# Fitting a nanobody to a VapC toxin

A surface made mostly of loops, with greasy side chains scattered among acidic ones, poses an awkward chemical problem. A binder has to cover the nonpolar patches while offering new partners to the polar groups it pulls away from water. Here that surface belongs to a type II toxin-antitoxin system VapC family toxin from Mesorhizobium, and the binder is a nanobody.

Target sequence: MYLLDTSIVSDVQRRLPKPTAWLASVDPASINLSVITLGEIERGSPSCTRSIPERGMRLDLWLRELRRDNADRILAVTEDVALSWGRISAGRTRGSADMLIAATAVVHDLILVTRNVADFDETGVTVLNPWTI

Starting nanobody: DVQLVESGGGLVQPGGSLRLSCAASGFTFSTFVMGWFRQAPGKEREFIGAITPSRSSAFYAVSEKGRFTISRDNSKNTLYLQMNSLRPEDTAVYYCAANEKNYVDGDSFDYWGQGTLVTVSS

A model of the two together, with the target as the first chain:
């Protein structure tokens, strides 16, 4: 069972070849998303809409479809995830969003799929880079 | 000193099968991510797949999923590649590789064997 990092979701949205081919090769039911990823995509949407309105509209529609189609596999930041986040973030300078996603993977025993494997050193998360496999 | 020694290569007919072995020494085998790569003549080295320290997780390049199976025996410090339905384009030198970190990333392997040649020809 997998948890996608936000960057991989963006790569697939842009139809980049290697992450898209990898995603097509796994069972769709094995793919999970974090609520943090939804928030990060939403955070980027206002700037895109202002600069290129047509693209911003497509991103908003795509996000709605993503949420609808994966509703039972979007994982919340629960109390357990927050406690895990606190443990793995202690004394670190890594981004809070990355560590919340890693904590979600730890709590749910998921493989974190990301391009930036070194960012998750010493978190105890098993990491897969679809760009190099 | 870390050593990885591949064996089991040879000549095989199209449609045939081979099992490659990689004997490992000089490190704690059970804690490393182990992988297989290949390099055909005149081509760049190609990732085949990797297996995590726990034997429950093996990952494959998209093109090789279904024909090849990676396994490990931590009690024998040995990595295996079972290759089925071999084709002439599978002709290559096959390499065993090792990575100390807990990630499956084709760019992260630090230790390499010398390779074993597999030739698929009628």
């Amino acid at each position: 069972m997998y948890l996608l990092d936000t960057s991989i979701v963006s790569d697939v949205q842009r139809r980049l070849p290697k992450p898209t081919a990898w995603l097509a090769s796994v069972d769709p039911a094995s793919i999970n998303l974090s609520v943090i990823t939804l928030g990060e995509i939403e955070r980027g949407s206002p700037s895109c809409t202002r600069s290129i309105p047509e693209r911003g509209m497509r991103l908003d529609l795509w996000l709605r479809e993503l949420r609808r189609d994966n509703a039972d596999r979007i994982l919340a930041v629960t109390e357990d995830v927050a406690l895990s986040w606190g443990r793995i973030s202690a004394g670190r300078t890594r981004g809070s969003a990355d560590m919340l996603i890693a904590a979600t993977a730890v709590v749910h025993d998921l493989i974190l799929v990301t391009r930036n494997v070194a960012d998750f050193d010493e978190t105890g998360v098993t990491v897969l880079n679809p760009w190099t496999i | 000193d870390v050593q990885l020694v591949e064996s089991g290569g040879g000549l095989v007919q199209p449609g045939g099968s081979l099992r490659l072995s990689c004997a490992a020494s000089g490190f704690t085998f059970s804690t490393f991510v182990m992988g297989w790569f290949r390099q055909a003549p005149g081509k760049e080295r190609e990732f085949i797949g990797a297996i995590t320290p726990s034997r429950s997780s093996a990952f494959y390049a998209v093109s090789e999923k279904g024909r090849f199976t990676i396994s490990r025996d931590n009690s024998k410090n040995t990595l295996y590649l079972q290759m089925n339905s071999l084709r002439p384009e599978d002709t290559a030198v096959y390499y065993c590789a090792a990575n100390e970190k807990n990630y499956v990333d084709g760019d992260s392997f630090d230790y390499w064997g010398q390779g074993t040649l597999v030739t698929v020809s009628s």

Every structure and binding verdict below comes from computation, not from laboratory measurement. Residues are numbered sequentially along each chain, without an antibody numbering scheme. Substitutions are always in the nanobody, and each round is compared with the reference, the best design so far.

## Round 1: Y103P

Problem: In CDR3, Y103 rests against target V117 and V127 and hydrogen-bonds to target D121. Is predicted binding better after Y103P, or not?

Solution: It is far worse, so the starting design remains the reference. The variant has no reliable modelled placement. Proline lacks tyrosine's aromatic ring and hydroxyl and constrains the backbone, any of which could matter.

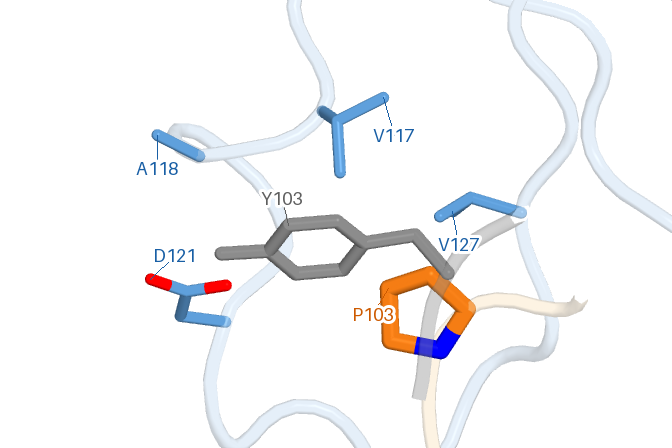
Y103P beside target V117, A118, D121 and V127, with the old side chain gray, the new one orange and target residues blue. Only one of the repeated predictions is pictured each time, with dashes for its possible hydrogen bonds; the text follows the consensus of the predictions, so the two can differ.

## Round 2: N102L

Problem: N102, also in CDR3, hydrogen-bonds to target T126. Is a colleague right to expect N102L to bind more poorly than the reference?

Solution: No, it is predicted to bind more strongly and becomes the reference. L102 lies against target G124 and V125, and its backbone pairs with that of target V127. Leucine plausibly suits this small nonpolar patch and helps align the chains. Elsewhere, binder R55 gains a salt bridge and a hydrogen bond with target D109.

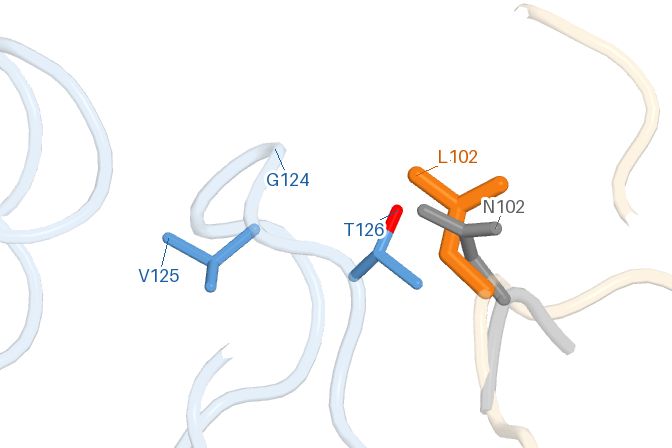
N102L beside target G124, V125 and T126.

## Round 3: R55F+V104F+S108Y

Problem: R55 in CDR2 pairs with target D109. In CDR3, V104 touches target L128 and makes backbone hydrogen bonds with V127 and N129, while S108 grazes target V117. What does R55F+V104F+S108Y do to binding?

Solution: It greatly weakens predicted binding, and the reference stands. No dependable bound arrangement emerges. The aromatic rings may crowd the interface, and the charge at 55 is gone, but no single substitution can be blamed.

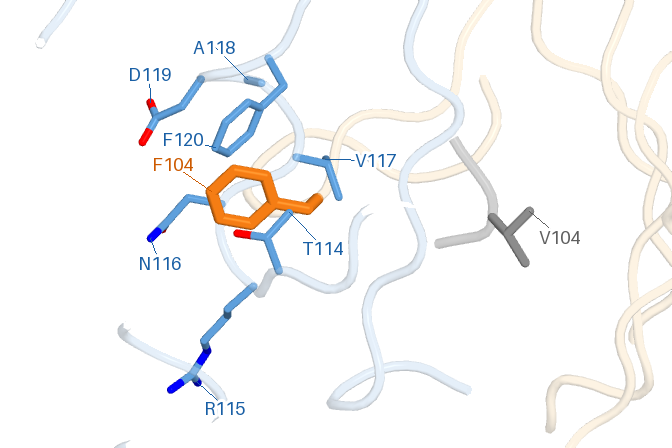
V104F, with the variant laid onto the earlier design's pose, near target residues T114 through F120.

## Round 4: Y103R

Problem: Binder Y103 still contacts target V117, V127 and D121. Does Y103R improve predicted binding, or not?

Solution: It makes it far worse and is set aside. Locally, R103 looks reasonable, touching both valines and forming a salt bridge with D121. However, the nanobody shifts: binder T52 and S54 gain contacts, while R55 loses its bonds to target D109 and F47 leaves target I133. That trade may be unfavorable.

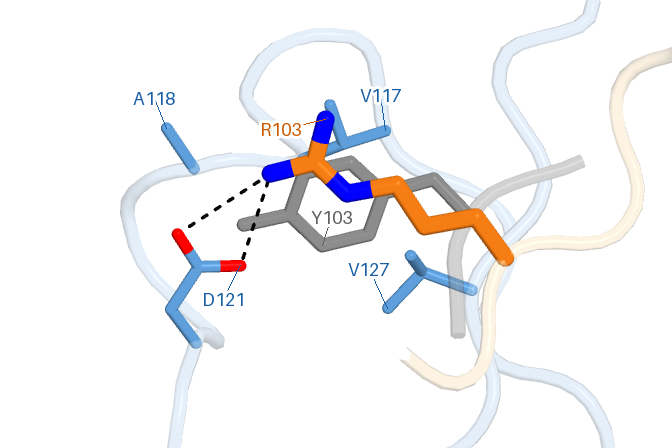
Y103R beside target V117, A118, D121 and V127.

## Round 5: R55I+K101N+D105K

Problem: Binder R55 and K101 form salt bridges with target D109 and D121, respectively. D105 in CDR3 touches target V117 and hydrogen-bonds to N129 and T132. Is it true, as a colleague suspects, that R55I+K101N+D105K binds more poorly?

Solution: Yes, predicted binding is far weaker, and the reference is kept. The variant cannot be placed with confidence. Removing these salt bridges and reversing the charge at 105 could each contribute.

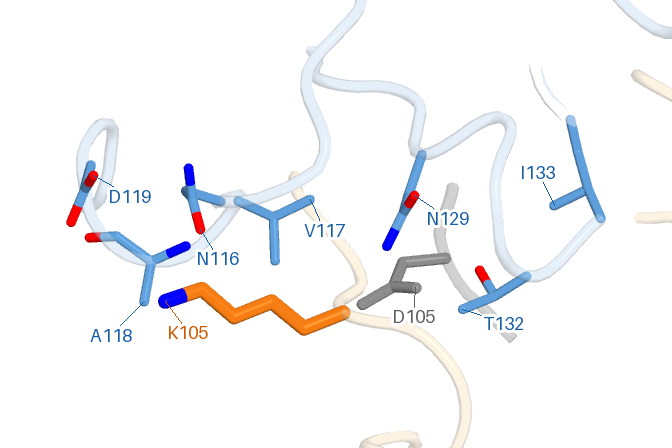
D105K, with the variant laid onto the earlier design's pose, near target residues including V117, N129 and T132.

## Round 6: R55N+V104H+D105N

Problem: Binder R55 engages target D109, V104 runs along target V127 to N129, and D105 bonds to target N129 and T132. How does R55N+V104H+D105N affect binding?

Solution: Computed binding falls sharply, so none of these substitutions carries forward. Without a trustworthy pose, the cause is uncertain. Histidine may be too large or polar for valine's place, but the other changes cloud that reading.

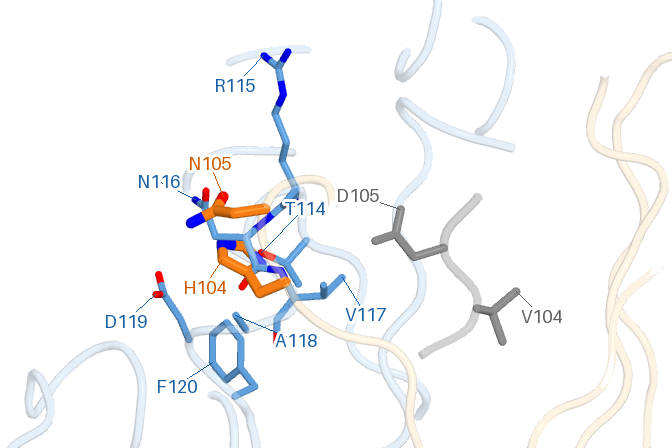
V104H and D105N, with the variant laid onto the earlier design's pose, near target residues T114 through F120.

## Round 7: D105N

Problem: Binder D105 sits against target V117 and N129 and hydrogen-bonds to N129 and T132. Is predicted binding better after D105N alone, or not?

Solution: It is worse, and the reference holds. N105 bonds to target T132 and the backbone of N129 but loses V117. The nanobody shifts, gaining CDR2 contacts through T52 and S57 while giving up the same R55 and F47 interactions as in round 4. The cost may lie partly in that movement.

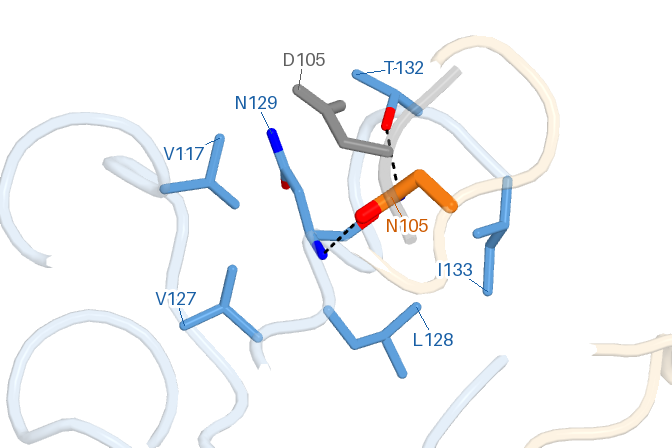
D105N among target V117, V127, L128, N129, T132 and I133.

## Round 8: S54K

Problem: S54 in CDR2 has no lasting contact with the target. A colleague thinks S54K binds more poorly than the reference. Does the prediction agree?

Solution: Yes, modelled binding is weaker, and the reference is unchanged. K54 reaches target D109 but forms no salt bridge. The pose moves, bringing binder T52 onto target D109 and I111 while breaking the R55 bonds and the F47 contact. The gains apparently fail to cover the losses.

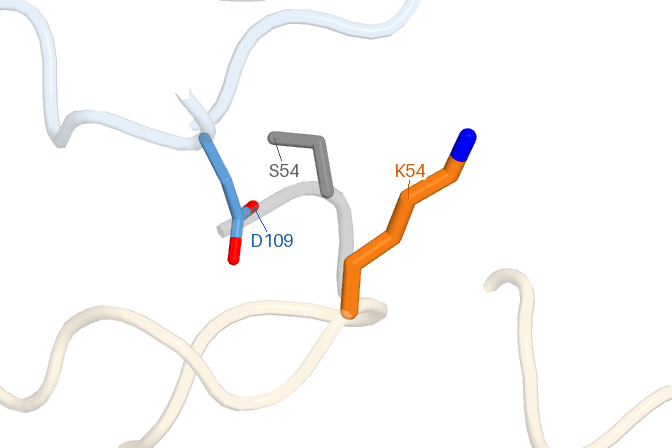
S54K beside target D109, with the old binder laid onto the new pose.

## Round 9: V104P+G106A+S108T

Problem: In CDR3, V104 pairs with the backbone of target V127 and N129, the G106 backbone bonds to target T132, and S108 brushes target V117. What does V104P+G106A+S108T do to binding?

Solution: It weakens predicted binding severely, and the variant is dropped. No convincing complex emerges. Proline has no backbone NH to donate, so disrupted pairing is a reasonable suspicion, although this round does not isolate it.

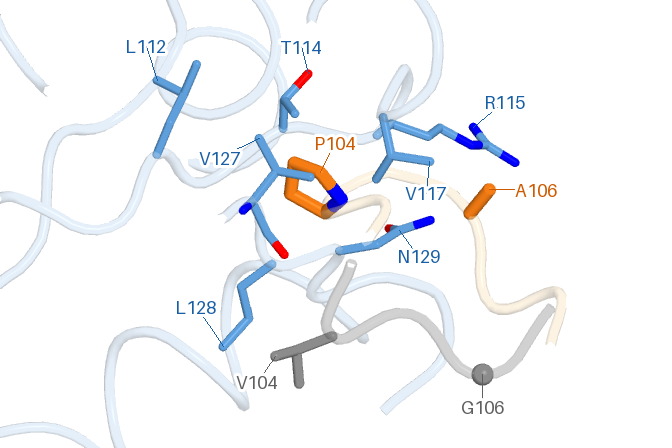
V104P and G106A, with the variant laid onto the earlier design's pose, near target residues including V117, V127, L128 and N129.

## Round 10: S54K+Y103R+D105N

Problem: Binder S54 has no stable partner, Y103 meets target V117, V127 and D121, and D105 meets target V117, N129 and T132. Is predicted binding better after S54K+Y103R+D105N, or not?

Solution: Better, yes, and this becomes the reference even though each substitution loses alone. K54 touches target D109, R103 forms a salt bridge with target D121 while covering both valines, and N105 bonds to target T132 and the N129 backbone.

The pose shifts, again sacrificing the R55 bonds and the F47 contact. Binder T52 settles against target I111 and T126, and S56 gains a hydrogen bond to target D109. Perhaps each single substitution pays the full cost of moving, whereas together they pay it once and pool their benefits.

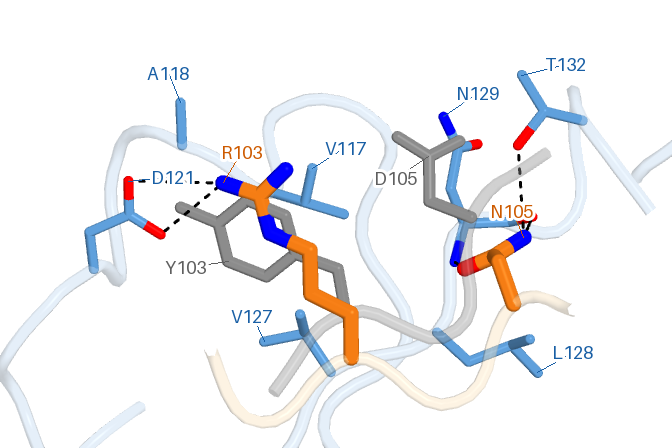
D105N and Y103R among target residues including V117, D121, V127, N129 and T132.

## Round 11: R55G

Problem: Binder R55 now only skims target D109. Is a colleague correct that R55G binds more poorly than the reference?

Solution: No, it is predicted to bind more strongly and takes over as the reference. G55 also makes little contact with D109, but binder S57 now leans on target M1. Glycine may let CDR2 settle by adding flexibility or shedding an underused side chain.

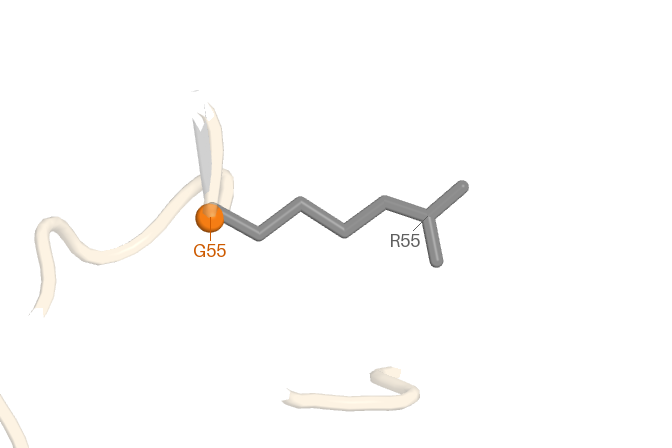
R55G, with no target residue close enough to be drawn.

## Round 12: S56R+S57M+F59Y

Problem: In CDR2, S56 hydrogen-bonds to target D109, S57 bonds to the backbone of target M1 and D109, and F59 contacts target Y2, L128 and I133. What does S56R+S57M+F59Y do to binding?

Solution: Nothing notable; predicted binding holds steady, and the reference stays. R56 forms a salt bridge with D109, M57 covers target M1, Y2 and I111, and Y59 retains only L128. New charge pairing and packing may roughly offset the lost hydrogen bonds and ring contacts.

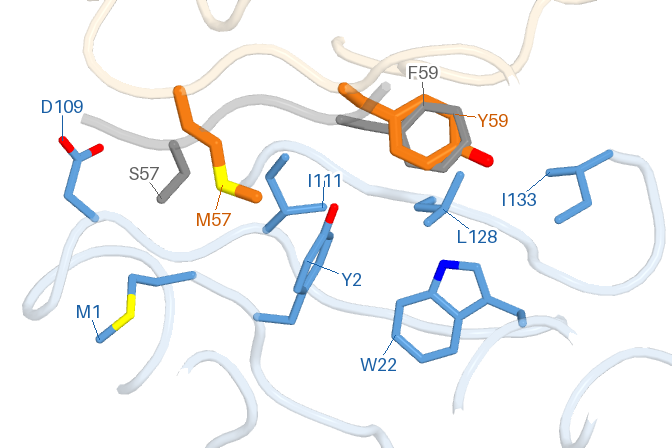
S57M and F59Y among target residues including M1, Y2, I111, L128 and I133.

## Round 13: L102G

Problem: Binder L102 covers target G124, V125 and T126 and pairs with the V127 backbone. Does L102G improve predicted binding, or not?

Solution: It makes it worse, so leucine stays. G102 preserves the backbone pairing but loses the packing, and binder V104 loses touch with target I111. This suggests that the leucine side chain itself contributes.

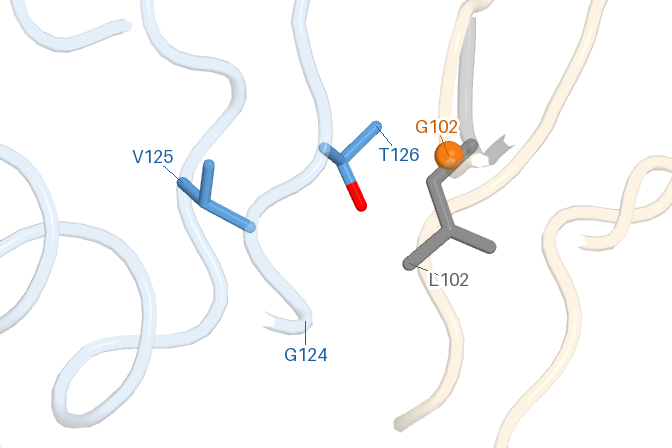
L102G beside target G124, V125 and T126.

## Round 14: N105T

Problem: Binder N105 hydrogen-bonds to target T132 and the backbone of N129. Would a colleague be right that N105T binds more poorly?

Solution: Yes, by a large predicted margin, and the reference is retained. T105 makes only glancing contact with target L128, N129, T132 and I133. Threonine is polar, but its shorter, branched side chain probably cannot reach the amide's partners.

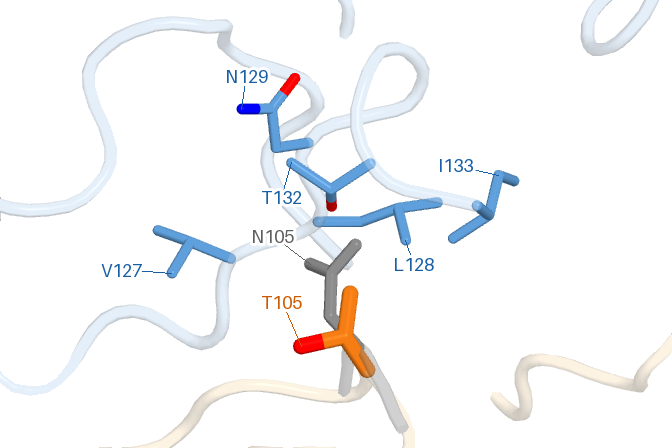
N105T beside target V127, L128, N129, T132 and I133.

## Round 15: N105Y

Problem: Binder N105 rests on target N129, bonding to its backbone and to target T132. What does N105Y do to binding?

Solution: It weakens predicted binding, so asparagine remains. Y105 lies against target T132 and I133 without those hydrogen bonds. The ring's packing may partly compensate, which would explain a smaller loss than with threonine.

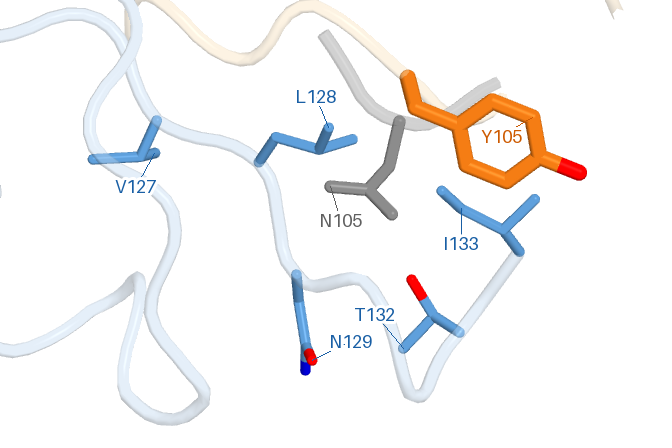
N105Y beside target V127, L128, N129, T132 and I133.

## Round 16: F32Y

Problem: F32 in CDR1 makes no persistent contact with the target. Is predicted binding better after F32Y, or not?

Solution: Not better; it is about the same, and the reference stands. Y32 also stays off the target, which probably explains why its hydroxyl matters little. Binder S57 loses its packing against target M1 at no evident cost.

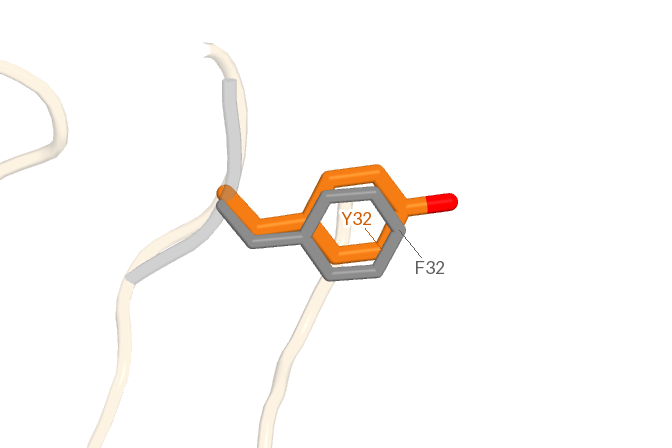
F32Y, with no target residue close enough to be drawn.

## What this target wants from a binder

The best design is the round 11 variant, carrying S54K+R55G+N102L+Y103R+D105N. It is predicted to bind far better than the start, and its interface is modelled with confidence.

Final nanobody: DVQLVESGGGLVQPGGSLRLSCAASGFTFSTFVMGWFRQAPGKEREFIGAITPKGSSAFYAVSEKGRFTISRDNSKNTLYLQMNSLRPEDTAVYYCAANEKLRVNGDSFDYWGQGTLVTVSS

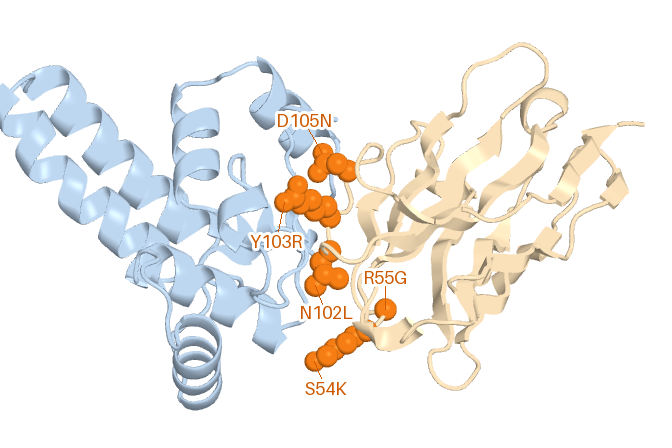
The whole final complex, with the target pale blue, the binder pale orange and side chains that differ from the start as orange spheres.

The predictions favor a CDR3 whose backbone pairs with target V127 through positions 102 and 104. Leucine at 102 covers target G124 to T126, and a compact valine at 104 meets target I111 and L128. Position 103 suits a long side chain that spans target V117 and V127 and offers a polar tip to D121. Position 105 favors one that can hydrogen-bond to both target N129 and T132.

In CDR2, the favored design uses small polar T52, S56 and S57 around target D109, glycine at 55, and the F59 ring against target Y2, L128 and I133. There is some latitude here, since changing 56, 57 and 59 together gives comparable predicted binding.

The predictions argue against glycine at 102, proline at 103, and threonine or tyrosine at 105. Aromatic residues or proline at 104 are suspect, though they appear only alongside other changes. K54, R103 and N105 are favored as a set, so avoid judging any of them by its effect alone.